The target is an XRE family transcriptional regulator from Nitrobacteraceae, possibly a single domain of it.

Target sequence: MVNVAAPIITPAQLRAARAWLGWTQMELSARAGVSKRPIVRYELGRSVPHPETLAALQRALESAGIRFHFVGMMGKGISVL

Starting antibody Fv, numbered sequentially along each chain: VH: EVQLQQSGAELVKAGASVKLSCPASGLKFTFYFMHWVKQRPEQGLEWIGRIDPGDGNTKFDPKFQGKATITADTSSNTAYLQLSSLTSEDTAVYYCARAWGQILDYWGQGTTLTVSS VL: DIQMTQSSSSFSVSLGDRVTITCKATEDIISKLAWYQQKPGSAPRLLISGASTLQTGVPSRFSGSGSGKDYTLSITSLQTEDVATYYCQQTKGLLFTFGGGTKLEIK

Co-folded model of the target and the binder:
């Protein structure tokens, strides 16, 4: 088990990545195989999804060309490949 | 540990309907799409469709529209596949599988359906 | 829809062989491809995603490669437990499509 917390993408990074790709929350949901509900709640700041769910969302966005940037544990932006 | 414990074998007469079940454990059921896949004897895999168990939204391969219905019960963490107007072409093993991205990383053991005349 | 073709339905193989299974898509799928292994009487098992990324627990004698429309699964030094049917699946589209499968049989 890894006890060192890996940085997690922020709601702001998630929204920015979706907007860059022109994806709705439903399109991200379909690409990640993840229900739309945890996406909506995370972007609203209502909850933090399970780590496996966040990984699926991040993987889907990275597969579409998004790169996420962190300073330490703090998400700081996105870029595109 | 993720487990998809599918219901037991079914023997059903042609023309009838059947409802196959896929109880899930070891995951947040409402967070992940659940898929159904058909495999006829000695044949390949055919994707039937999937459900978002969080809101009940479904999508199907066009070949199965009108044949298959997919539902989910969040109180029992169970996905269902209903097949109508059964024919011998429906004799197959039916798998449920959990999606992660666009891949199926956990599969049930399969339910054998035999359609008799 | 994106269709997937595995041109060989079966191979006769010997233990220790290098085996290559091919899969062709009807359009460029940008390495968005998965491979599954199915042993008789069992559910399929995910082996490879993203054309070349091995899943945890998959022996290193398995590898995936390819680009565009053409992809391969390779097994070096075939073992008894590798006797199975192998399916490719494109992961680019939202409708799932599988190749027809390639069965390995010991001669």

All structures here are computed models, and the binding outcomes are predictions drawn from them, not measurements.

## Design 1

When heavy Y32->K/G54->L is introduced, the predicted complex is weaker than the starting one. Heavy Y32, in CDR-H1, originally rests on target V34 and hydrogen bonds to E52 and T53, while heavy G54, in CDR-H2, only grazes target S35. The variant has no reliable pose, and the two changes cannot be judged separately. The starting design remains the reference.

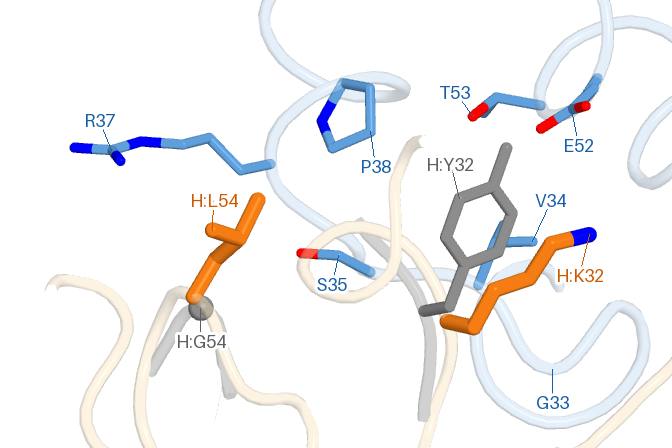
Heavy Y32->K/G54->L near target V34, S35, E52 and T53, with old side chains in gray, new ones in orange and target residues in blue. Only one of the repeated predictions is pictured each time, with dashes for its possible hydrogen bonds; a bond that most other predictions lack is treated as absent in the text.

## Design 2

With heavy F31->N, the predicted verdict is an improvement. This CDR-H1 position keeps its backbone hydrogen bond to target S35 and trades the ring's contact with target P38 for a hydrogen bond to T53. A small amide seems to suit the polar threonine nearby. Heavy N31 is carried forward in the new reference.

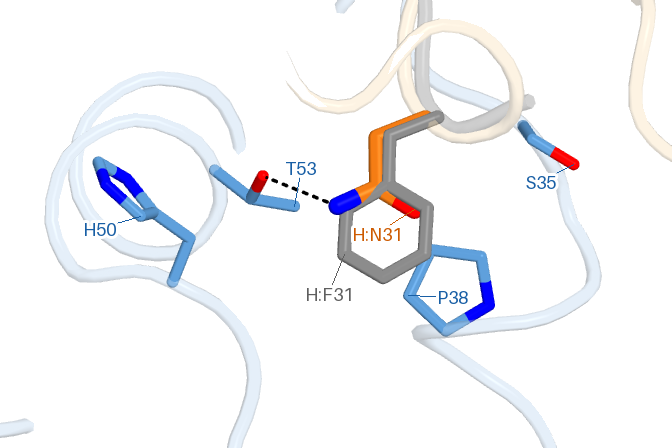
Heavy F31->N with target S35, P38, H50 and T53.

## Design 3

Heavy D52->T leaves a much weaker predicted binder. The CDR-H2 aspartate lies against target S35 and hydrogen bonds to both that serine and the backbone of K36. The variant cannot be placed with confidence. Threonine is neutral and branches close to the backbone, so it probably cannot reproduce the carboxylate's pair of bonds. Heavy D52 stays.

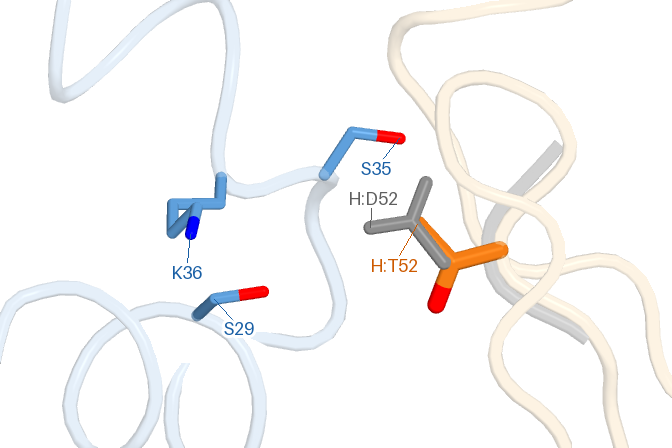
Heavy D52->T with target S29, S35 and K36.

## Design 4

Relative to the reference, heavy Q102->R is expected to bind far worse. The glutamine, in CDR-H3, only brushes target A30 and R31, and the variant yields no dependable pose. A longer, positive side chain near target R31 could bring crowding or repulsion, though the old contacts are too light to settle the cause. The change is dropped.

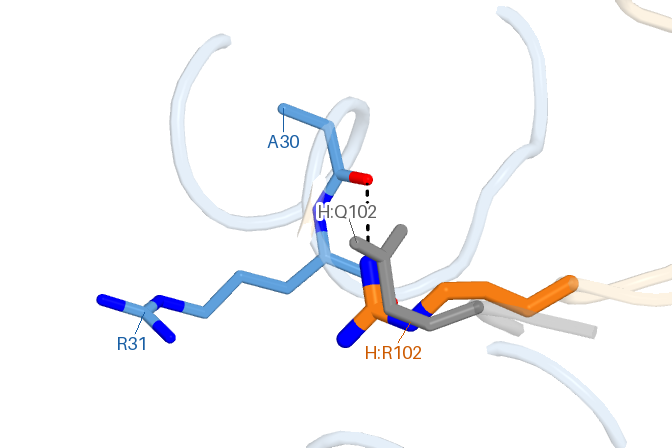
Heavy Q102->R beside target A30 and R31.

## Design 5

For heavy G101->S, predicted affinity is severely compromised. This CDR-H3 glycine makes a backbone-to-backbone hydrogen bond with target A32, and the model finds no convincing arrangement for the serine variant. Serine could in principle make the same bond, so the contacts do not explain the loss. The reference is unchanged.

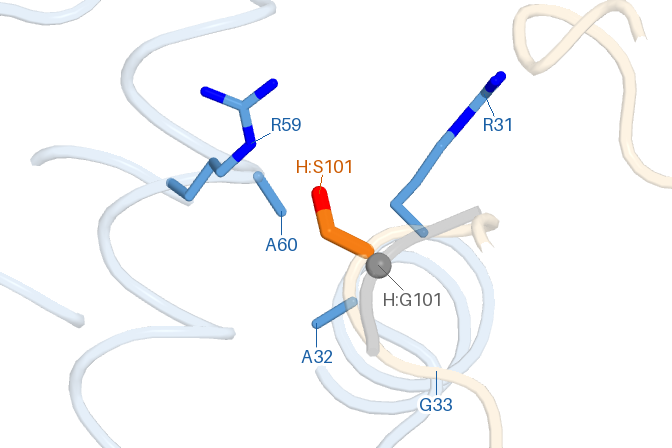
Heavy G101->S laid onto the earlier design's pose, with target R31, A32, G33, R59 and A60.

## Design 6

When heavy F33->R is introduced, the modeled complex is far weaker. The CDR-H1 phenylalanine covers target S29, A30, G33 and V34, at a helix end and the following loop, and its backbone bonds to that of G33. With arginine the pose is uncertain. A long, charged chain is probably a poor substitute for a compact ring on this uncharged patch. The change is dropped.

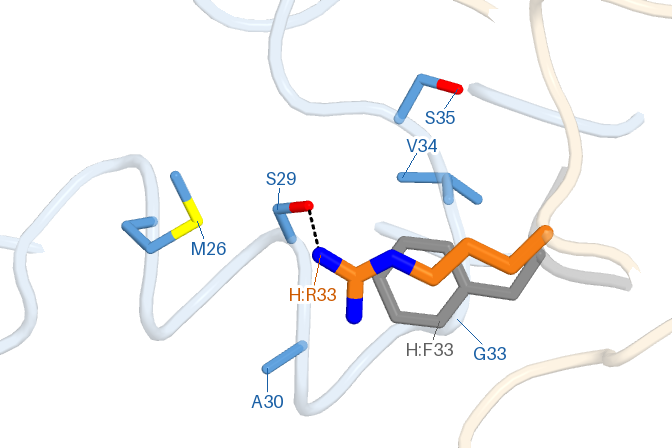
Heavy F33->R with target M26, S29, A30, G33, V34 and S35.

## Design 7

If heavy F33->H is introduced, the prediction is improved binding. Histidine keeps the backbone bond to target G33 and the packing on G33 and V34. It gives up packing on target S29 and A30 but adds hydrogen bonds to S29 and the V34 backbone. Nearby, heavy A99 now meets target G33, and heavy Q102 meets target R31.

The imidazole appears to preserve the flat shape while satisfying polar groups that phenylalanine cannot. This design becomes the reference.

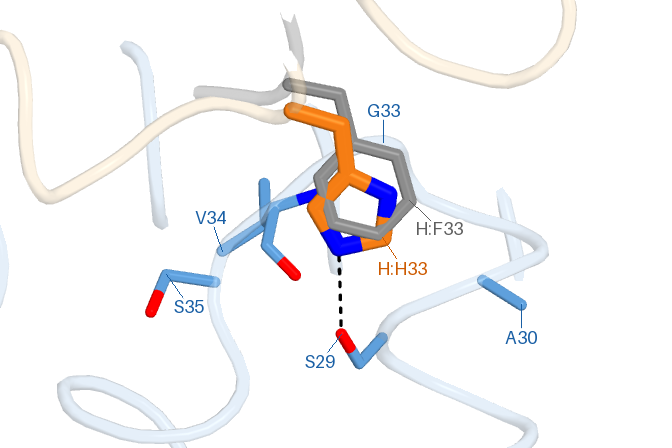
Heavy F33->H with target S29, A30, G33, V34 and S35.

## Design 8

Heavy A99->Q makes the Fv a stronger predicted binder. In CDR-H3, alanine only touches target G33; glutamine keeps that contact and also hydrogen bonds to the backbone of target A30. Heavy Y32 gains packing on target T53, while heavy Q102 loses its packing on target R31. Helix ends often expose backbone carbonyls, and the longer amide plausibly takes advantage of one. Heavy Q99 joins N31 and H33 in the reference.

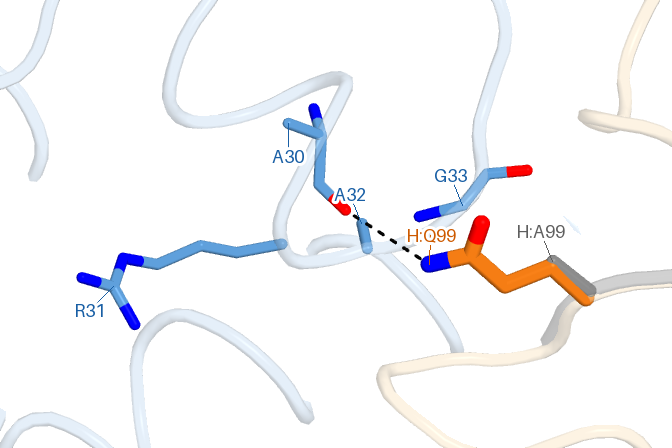
Heavy A99->Q with target A30, R31, A32 and G33.

## Design 9

Against the reference, heavy G54->S is predicted to bind worse. Where glycine hardly reaches target S35, serine lies against target R37 and hydrogen bonds to its backbone. Heavy Y32 also gains a backbone bond to target S35, but heavy H33 loses its bond to the V34 backbone.

The new contacts may not repay that shift, or the CDR-H2 turn may need glycine's flexibility. Either would be consistent with design 1. Heavy G54 stays.

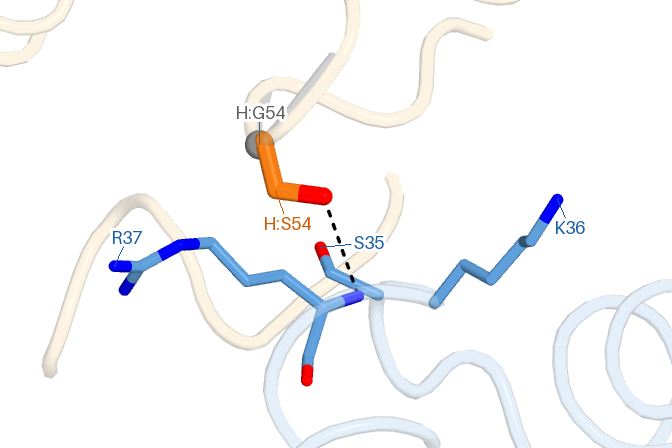
Heavy G54->S with target S35, K36 and R37.

## Design 10

With heavy G101->E, computed affinity is compromised. The backbone bond to target A32 survives, and glutamate adds both packing and a salt bridge with target R59. These contacts look favorable and do not account for the result. One possibility is that the ion pair fails to repay the cost of pulling a carboxylate out of water. The change is dropped.

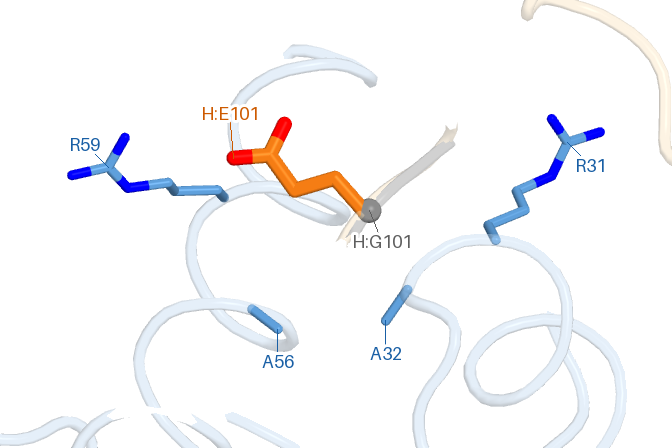
Heavy G101->E with target R31, A32, A56 and R59.

## Design 11

When heavy Y32->K/G101->A is introduced, the predicted complex is much weaker. Heavy K32 forms a salt bridge with target E52 and a hydrogen bond to T53, but lacks tyrosine's packing on T53 and its bond to that residue's backbone. Heavy A101 keeps the bond to target A32 and touches R59. Elsewhere, heavy N31 loses its bond to target T53, and light L94 loses contact with target A30.

Removing the ring may loosen the surrounding interface, although either change could be responsible. Neither is kept.

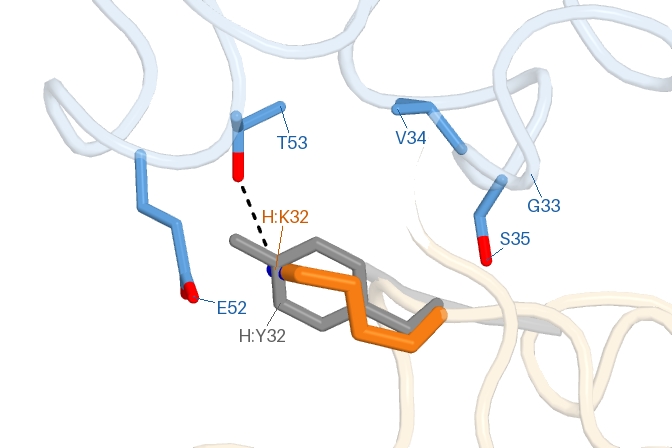
Heavy Y32->K with target G33, V34, S35, E52 and T53.

## Design 12

For heavy Q99->S, the predicted verdict is a large impairment. Serine hydrogen bonds to the backbone of target G33, replacing glutamine's packing there and its bond to the A30 backbone. Heavy Y32 and H33 gain packing on target V34, but Y32 loses its packing and backbone bond at target T53. As alanine also trails glutamine, side-chain length seems to matter here, beyond simply offering a hydrogen bond. Heavy Q99 stays.

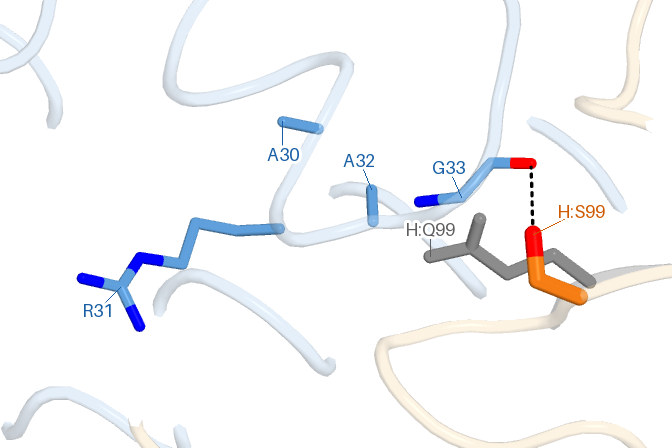
Heavy Q99->S with target A30, R31, A32 and G33.

## Design 13

Heavy H33->K leaves a far weaker binder in the model. Lysine retains the bonds to target S29 and the G33 backbone and lies along both residues, but the bond to the V34 backbone is gone. Together with design 6, this suggests that the patch prefers a compact ring to a flexible positive chain with no acidic partner. Heavy H33 stays.

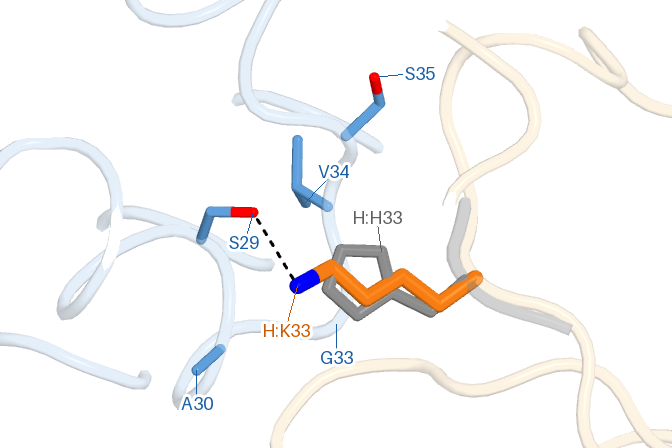
Heavy H33->K with target S29, A30, G33, V34 and S35.

## Design 14

Compared with the reference, heavy Y32->L is expected to bind worse. Leucine touches only target V34, giving up tyrosine's hydrogen bonds to E52 and T53 and its packing on T53. Heavy W100 also loses its packing on target E52. Leucine is hydrophobic but probably lacks the reach and flat face to engage that helix. The change is dropped.

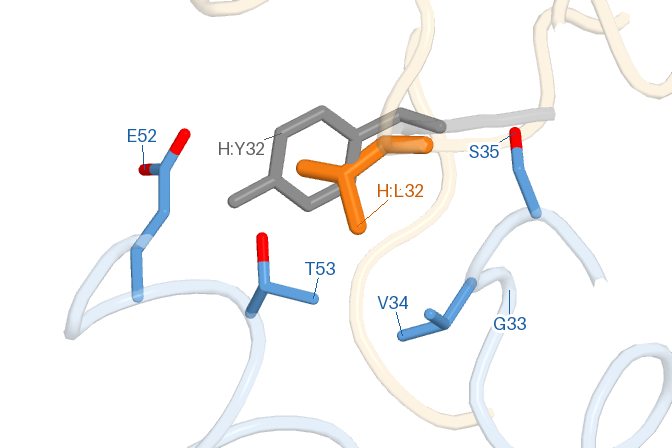
Heavy Y32->L with target G33, V34, S35, E52 and T53.

## Design 15

With heavy Y32->F/G101->F, predicted affinity is improved. Heavy F32 loses tyrosine's hydrogen bonds but packs across target V34, E52 and T53. Heavy F101 keeps the backbone bond to target A32 and lays its ring on R59, A60 and S63, a stretch of helix that glycine leaves uncovered.

Broader packing is a plausible source of the gain, but this comparison cannot divide the credit. It does show that heavy position 101 can hold a large side chain. Both changes enter the reference.

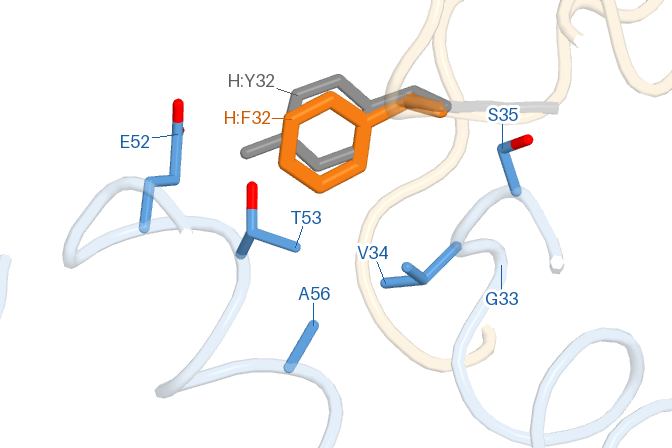
Heavy Y32->F with target G33, V34, S35, E52, T53 and A56.

## Design 16

When heavy F32->Y is introduced, the predicted complex is weaker. Tyrosine still packs on target E52 and T53 and regains its hydrogen bonds to them, but loses contact with V34. With heavy F101 present, phenylalanine is therefore the favored ring at position 32. The hydroxyl may cost more in desolvation or ring placement than its bonds return. Heavy F32 stays.

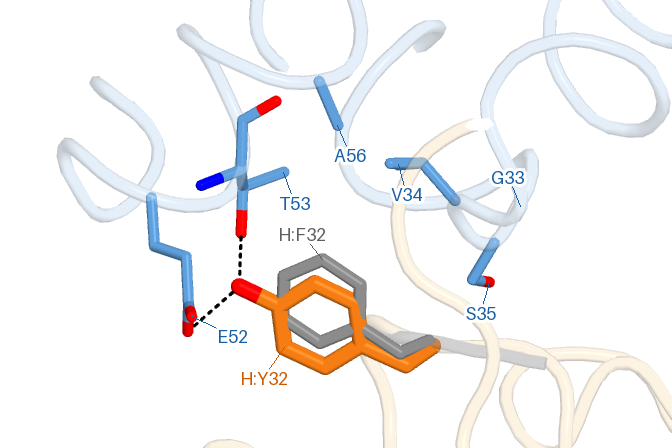
Heavy F32->Y with target G33, V34, S35, E52, T53 and A56.

## What the target favors

The best overall is design 15, carrying heavy F31->N/Y32->F/F33->H/A99->Q/G101->F. It is predicted to bind far better than the start, with a confidently modeled interface.

Final sequence: VH: EVQLQQSGAELVKAGASVKLSCPASGLKFTNFHMHWVKQRPEQGLEWIGRIDPGDGNTKFDPKFQGKATITADTSSNTAYLQLSSLTSEDTAVYYCARQWFQILDYWGQGTTLTVSS VL: DIQMTQSSSSFSVSLGDRVTITCKATEDIISKLAWYQQKPGSAPRLLISGASTLQTGVPSRFSGSGSGKDYTLSITSLQTEDVATYYCQQTKGLLFTFGGGTKLEIK

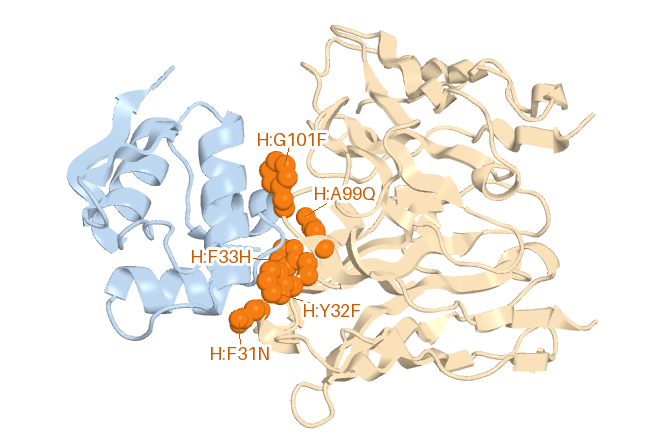
The whole final complex, with the target in pale blue, the binder in pale orange and side chains that differ from the start as orange spheres.

Along target S29 to K36, the predictions favor backbone pairing supported by well-fitted polar side chains. The backbones of heavy T30 and N31 bond to target S35, that of heavy H33 to G33, and that of heavy F101 to A32. The favored side chains are a small amide at heavy 31 for target T53, an imidazole at heavy 33 for target S29, and a carboxylate at heavy 52 for target S35 and K36. Glutamine is preferred at heavy 99, although the final model shows only its packing on target G33.

On the helix from target E52 to S63, the predictions favor aromatic packing. Heavy F32 spans target V34, E52 and T53, heavy W100 covers E52, A55 and A56, and heavy F101 covers R59, A60 and S63, though the benefit of F101 alone is untested. Heavy R98 pairs with target E52, and light L94 rests on target A30 and R31; like heavy W100, neither is varied here.

The predictions argue against long positive side chains at heavy 33, arginine at heavy 102, threonine at heavy 52, loss of the ring at heavy 32, and serine at heavy 54, 99 or 101. They also give no support to adding polar contacts for their own sake: glutamate at heavy 101 and the restored tyrosine at heavy 32 both gain such contacts yet are expected to bind worse.